Client: The target is the ribonuclease P protein component from Bacteroidia: MEKTLPTFDIQNRRFTLKKEERLRSKIIINKLFSEGESFLSYPLKIVYLNTKLPVKNKVQVGFSVSKKSFKNAVKRNLLKRRMKEAYRLNKHTLLETGADTQWAIFIIFIGKEILDYKSIEQSMKKALLRCTKITLTEK

The starting nanobody, numbered sequentially, is: QVQLVESGGGLVQPGGRLRLSCAASGFTGTPNSMQWYRQSPGTERELVAAIDFRLDTIDYGDSVKGRFTISRDNAKTTVYLEMNSLKPEDTATYYCSAIYGPNDYWGRGTQVTVSS

Modelled complex:
């Protein structure tokens, strides 16, 4: 019985979120929240900084959900998972910049309600388009 | 030293009008954006309106579109909320918020009550 079909998995691999893409350095995170800039794509807040990264990737990203809004860790993890998925599926616009700069980005859910994936993705798309404009104009 | 001071709240009848002001002081330069939120007892705080000073873009919450208008002074240190066609459902404490650098700042709020 043959179940194998040729697959063209390149598009699925474009949407992975690898360890190198994750912002984890405490030093860079501290710098981001002391020196960075931010904007609102409600219910997301985006904090960003042009800074050297410990990897050759153009962008490293972190995610959080406000503990003030959600004290239940299960709800925070659900929202974070939806944010990561929305980022993973839409990050290609950021990664296509021609600039020689690197960026630390933190994406924070500041809404008060559990939102479905589609609502989070809509706000994520707007946020990432604005990030792309920022990365193209910074030199 | 950063301060956001709301004013203009009060009691008004349904269908009435109010204008809220939020004055920002203590910032070095212009905030990135300023927002109005509201909260009624027993409910979650919700976004009413936002203005982004870098993009000159404005967003409204769905429940207030067409009735409320956010605007600013030329110095971008004061924002206003014009509230028209007020409904009892608009009764809330209205909070001004500002984003500056990576941080959020909040005012103490002003009460709006829409009642017959």
């Amino acid at each position: 019985m043959e179940k194998t079909l040729p697959t063209f998995d390149i598009q699925n691999r474009r949407f992975t979120l690898k360890k190198e893409e994750r912002l984890r350095s405490k030093i860079i995170i501290n710098k981001l929240f002391s020196e960075g800039e931010s904007f609102l794509s409600y219910p997301l807040k985006i904090v960003y900084l042009n800074t050297k990264l410990p990897v050759k990737n153009k962008v490293q990203v972190g995610f959080s959900v406000s503990k003030k809004s959600f004290k239940n860790a299960v709800k925070r993890n659900l929202l974070k998972r939806r944010m990561k998925e929305a980022y993973r599926l839409n990050k290609h616009t950021l990664l296509e910049t021609g600039a020689d700069t690197q960026w630390a980005i933190f994406i924070i859910f500041i809404g008060k309600e559990i939102l479905d994936y589609k609502s989070i993705e809509q706000s994520m798309k707007k946020a990432l388009l604005r990030c792309t404009k920022i990365t193209l104009t910074e030199k | 030293q950063v301060q956001l001071v709301e004013s203009g709240g009060g009691l008004v009848q349904p269908g009435g009008r109010l204008r809220l002001s939020c004055a920002a002081s203590g910032f070095t330069g212009t905030p990135n954006s300023m927002q109005w939120y509201r909260q009624s007892p027993g409910t979650e705080r919700e976004l009413v309106a936002a203005i982004d000073f870098r993009l000159d873009t404005i967003d409204y919450g769905d429940s207030v579109k067409g009735r409320f208008t956010i605007s600013r002074d030329n110095a971008k240190t004061t924002v206003y909320l014009e509230m028209n066609s007020l409904k009892p459902e608009d009764t809330a404490t209205y909070y001004c918020s500002a984003i500056y650098g990576p941080n959020d700042y909040w005012g103490r709020g002003t009460q709006v009550t829409v009642s017959s």

Consultant: Every structure and effect on binding here is a model's prediction, with nothing measured.

Client: What does P102A do? The binder's P102, in CDR3, rests against target F33 and G36, and its backbone hydrogen-bonds to K45.

Consultant: Predicted binding is stronger, so this becomes the parent. A102 keeps the F33 and K45 contacts and adds a backbone-to-backbone hydrogen bond with G36. Alanine has the backbone NH that proline lacks, which probably explains the gain.

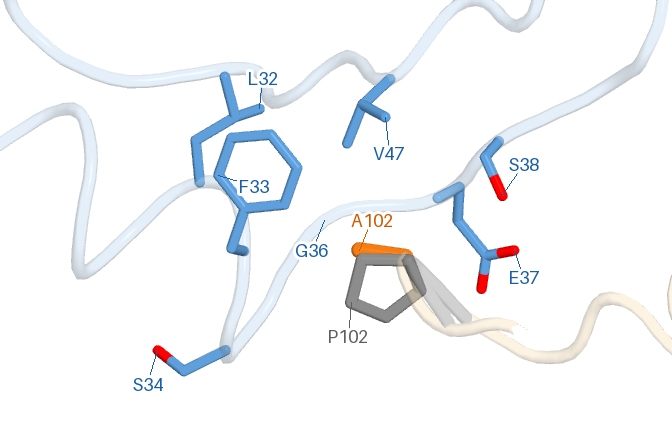
P102A beside target F33, G36 and neighbors, with the old side chain gray, the new one orange and target residues blue. Here and below, any dashes link polar atoms that lie close in one sampled model; the text follows the consensus of the predictions, so the two can differ.

Client: And L55D, in CDR2? The leucine lies against target R130.

Consultant: The predicted effect is positive, and the edit is carried forward. D55 forms a salt bridge with R130. A carboxylate likely suits that positive side chain better than a hydrocarbon does.

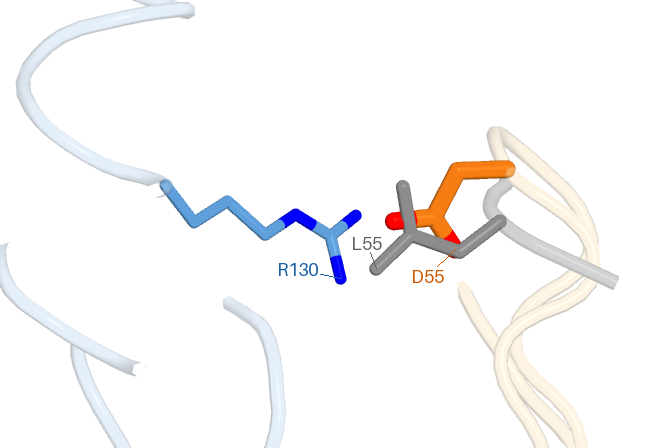
L55D shown with target R130.

Client: What about G101Y? This CDR3 glycine hydrogen-bonds through its backbone to target S38, including to that residue's backbone.

Consultant: Predicted binding is much weaker than the parent's. Y101 leans on E37 and keeps a hydrogen bond to S38, but the backbone-to-backbone bond disappears. A side chain here may prevent the loop from lying close to the target strand.

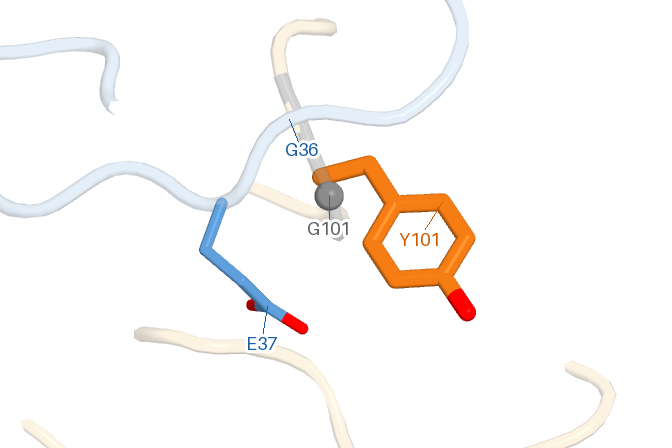
G101Y near target G36 and E37.

Client: How does D52W fare? In CDR2, D52 makes a salt bridge with target R130.

Consultant: It has a large negative predicted effect. W52 lies against R130 without pairing charges, and the binder shifts. Its framework picks up contacts with target L40, Y42 and L115, but binder N32 loses its hydrogen bonds and binder L47 leaves Y42. Both lost charge and added bulk could be responsible.

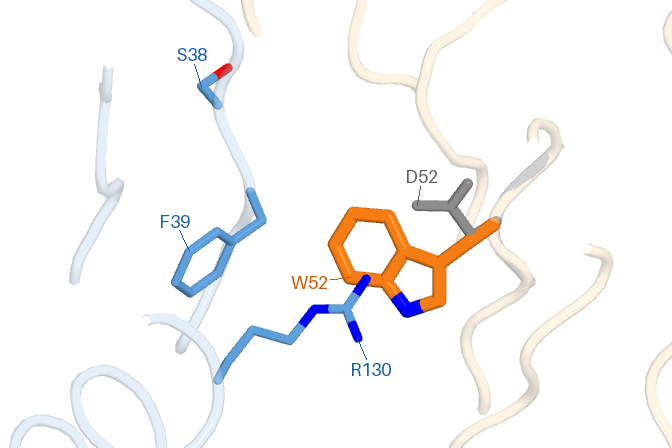
D52W with target S38, F39 and R130, the old binder laid onto the new pose.

Client: Take D59V, also in CDR2. The aspartate only grazes target Y42.

Consultant: Predicted binding is far weaker. The variant has no reliable placement on the target, and so faint an original contact does not explain why.

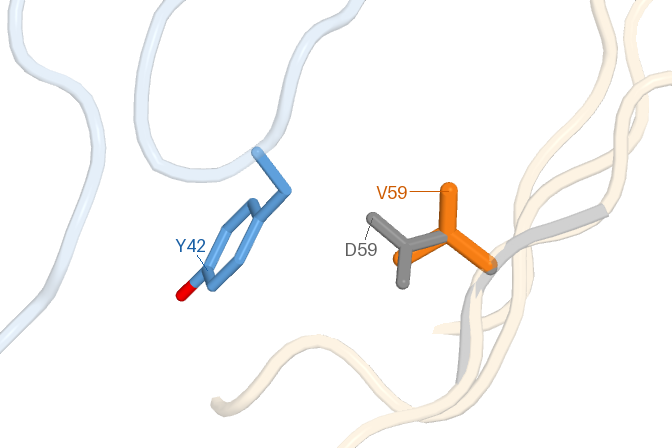
D59V near target Y42, the variant laid onto the parent's pose.

Client: What happens with D55S, at the aspartate paired with target R130?

Consultant: Here predicted binding is much weaker. S55 hardly reaches R130, and the salt bridge is gone. A small polar group apparently cannot stand in for the charge.

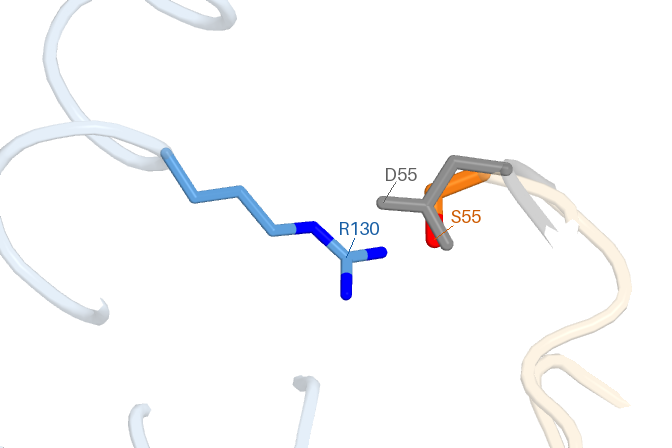
D55S beside target R130.

Client: How about I99V in CDR3? The isoleucine sits against target S38 and L40.

Consultant: The predicted effect is negative. Valine, one carbon smaller, loses L40 and only brushes S38, so it probably leaves this spot underfilled.

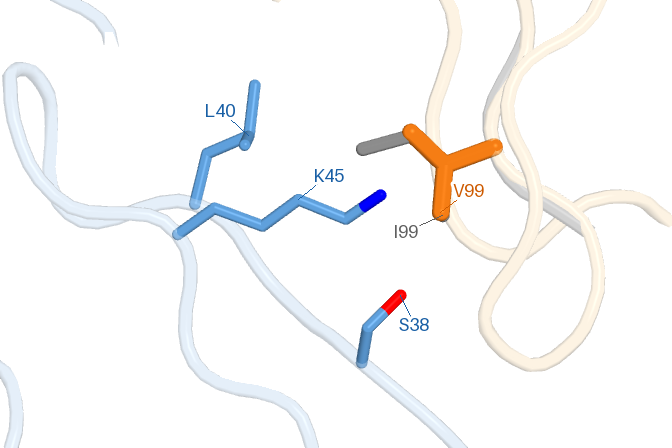
I99V with target S38, L40 and K45.

Client: In CDR1, N32 hydrogen-bonds to target E37 and the backbone of S38. What does N32H do?

Consultant: It makes predicted binding weaker. H32 rests on E37 and still hydrogen-bonds to it, but loses the S38 bond. The asparagine amide seems better shaped to reach both.

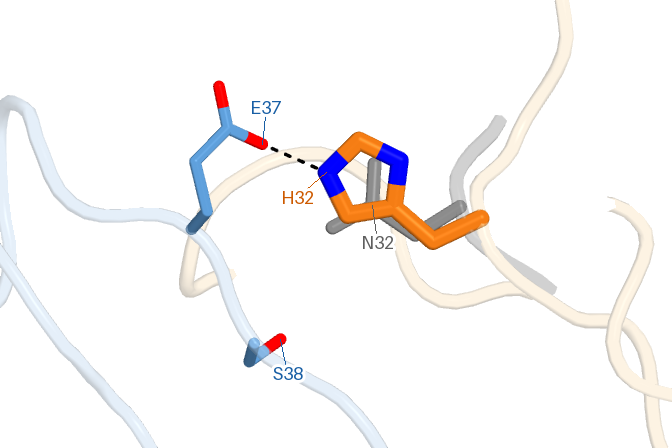
N32H next to target E37 and S38.

Client: And D55N, where the aspartate forms its salt bridge with target R130?

Consultant: The predicted effect is strongly negative. N55 makes only a marginal contact with R130. Since asparagine is nearly the same shape as aspartate but neutral, this step and the serine result both point to charge as what matters.

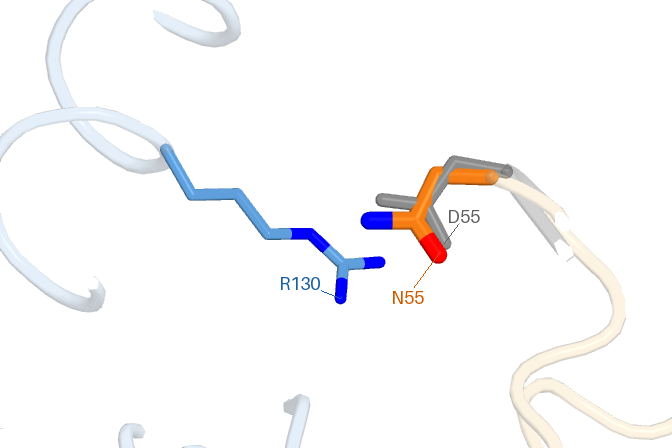
D55N alongside target R130.

Client: What about I99W, replacing the isoleucine that touches target S38 and L40?

Consultant: Predicted binding comes out far weaker. W99 reaches L40, K45 and I110, and binder D59 settles against L40 and Y42. However, binder Q35 leaves L40, and G101 loses its backbone-to-backbone bond with S38. The large ring probably pushes the loop off the strand, costing more than the new contacts return.

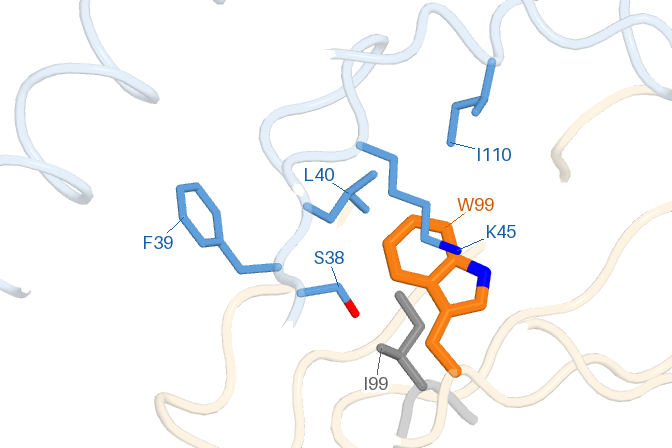
I99W among target S38, F39, L40, K45 and I110.

Client: How does N103S compare? This CDR3 asparagine lightly touches target F33 and K45.

Consultant: Predicted binding is essentially unchanged, and the parent keeps N103. Serine just skims K45, suggesting that neither side chain contributes much.

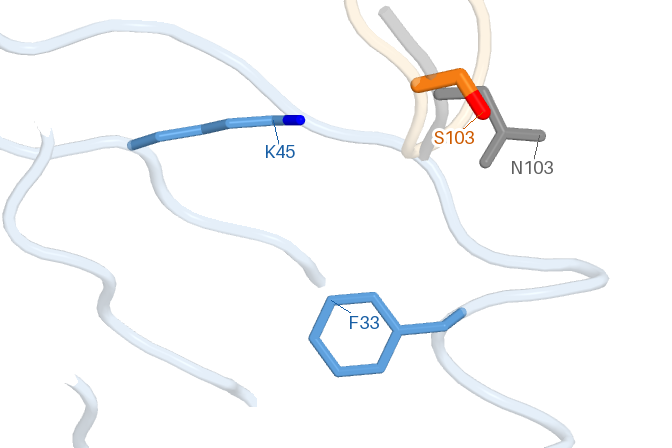
N103S near target F33 and K45.

Client: And I99L, at the isoleucine lying on target S38 and L40?

Consultant: That gives stronger predicted binding and becomes the parent. L99 keeps both contacts and adds F39. Leucine is the same size as isoleucine but branches farther from the backbone, which likely fits this surface better.

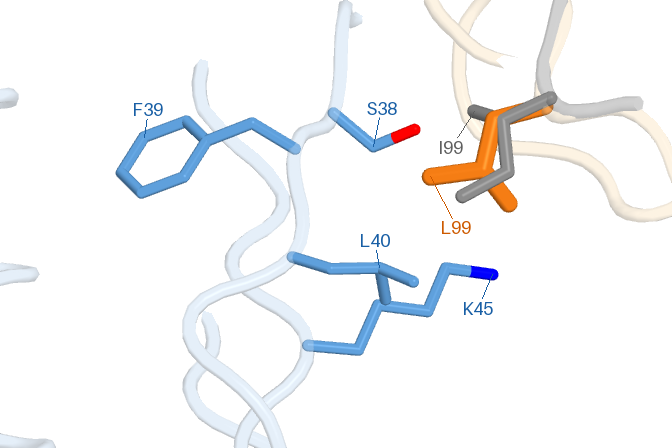
I99L with target S38, F39, L40 and K45.

Client: What does R54P do in CDR2? In this parent, R54 hydrogen-bonds to target Y48 and the backbone of S38, while sitting near the like-charged R130.

Consultant: The predicted effect is large and negative. P54 has no stable target contact. Binder D55 also loses its salt bridge with R130, and framework E46 loses its own with target K112. Proline removes the arginine's hydrogen bonds and may also distort the loop that positions D55.

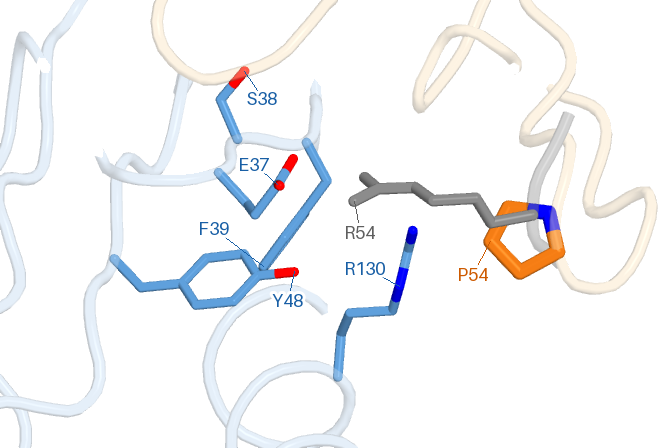
R54P with target E37, S38, F39, Y48 and R130.

Client: How about A102Y? The alanine nestles against target F33 and G36, with backbone hydrogen bonds to G36 and K45.

Consultant: Predicted binding becomes much weaker. Y102 touches F33, hydrogen-bonds to its backbone and keeps the K45 bond. But the G36 contacts vanish, as does the salt bridge from binder E46 to K112. The ring is probably too bulky to let the backbone stay beside G36.

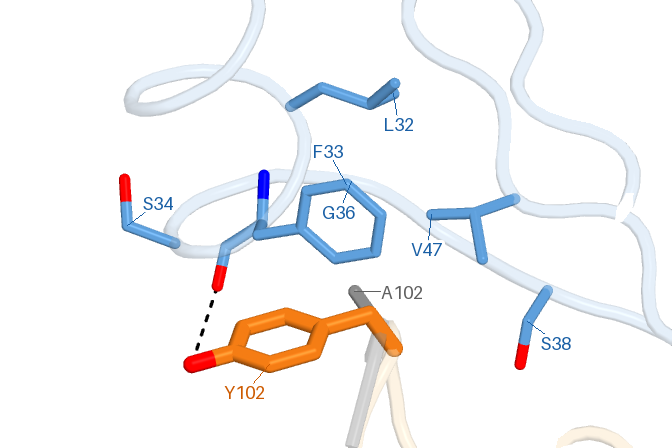
A102Y beside target F33, G36 and neighbors.

Client: And G101D, at the glycine whose backbone bonds to target S38?

Consultant: Its predicted effect is sharply negative. No trustworthy pose emerges, so the new contacts are unknown. Together with the tyrosine result, this suggests little tolerance for a side chain here, and nearby target E37 might also repel an aspartate.

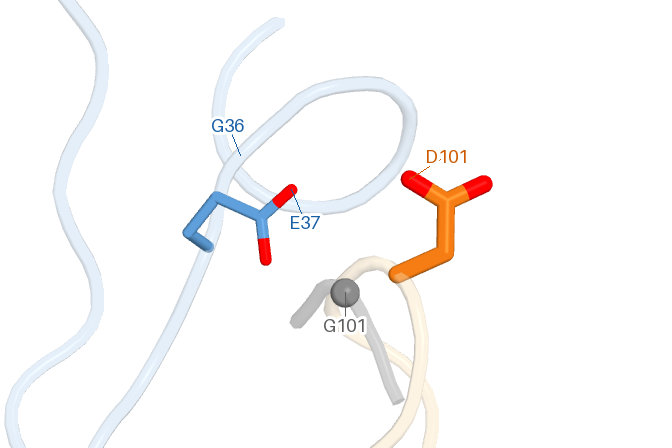
G101D near target G36 and E37, the variant laid onto the parent's pose.

Client: Which design is best overall?

Consultant: The one carrying P102A, L55D and I99L. Its predicted binding is far stronger than the starting design's, and its interface is modelled with confidence. Its sequence is: QVQLVESGGGLVQPGGRLRLSCAASGFTGTPNSMQWYRQSPGTERELVAAIDFRDDTIDYGDSVKGRFTISRDNAKTTVYLEMNSLKPEDTATYYCSALYGANDYWGRGTQVTVSS

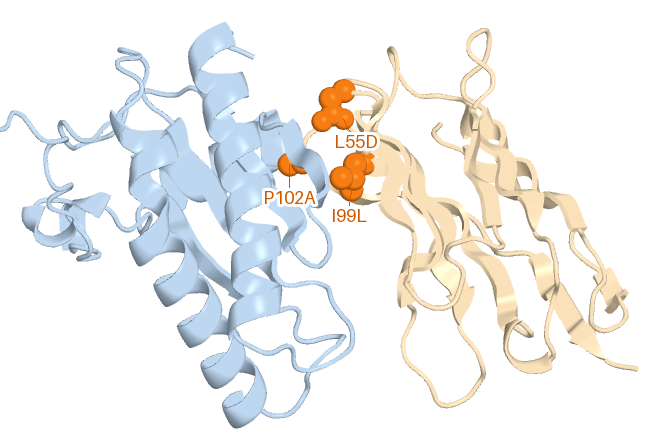
The whole final complex, with the target pale blue, the binder pale orange and side chains that differ from the start as orange spheres.

Client: So what does this target want from a binder?

Consultant: The predictions favor a close fit along target G36 to L40, with much of the hydrogen bonding involving backbone. On the binder, that means glycine at 101, a small residue with a backbone NH at 102, a medium aliphatic such as leucine at 99, and asparagine at 32. They also favor negative charges at binder 52 and 55 to meet target R130, with R54 between them bonding to S38 and Y48.

Binder D104 and E46 pair with target K45 and K112, while binder Q35 and L47 cover target L40 and Y42, though no edit tests those four directly. Binder 103 tolerates serine, whereas D59 is worth keeping for reasons the contacts leave unclear.

The predictions argue against large aromatics at binder 52, 99, 101 and 102, valine at 99, aspartate at 101, proline at 54, and giving up the charge at 55. Extra contacts seem a poor trade when they cost the backbone bonds to target G36 or S38.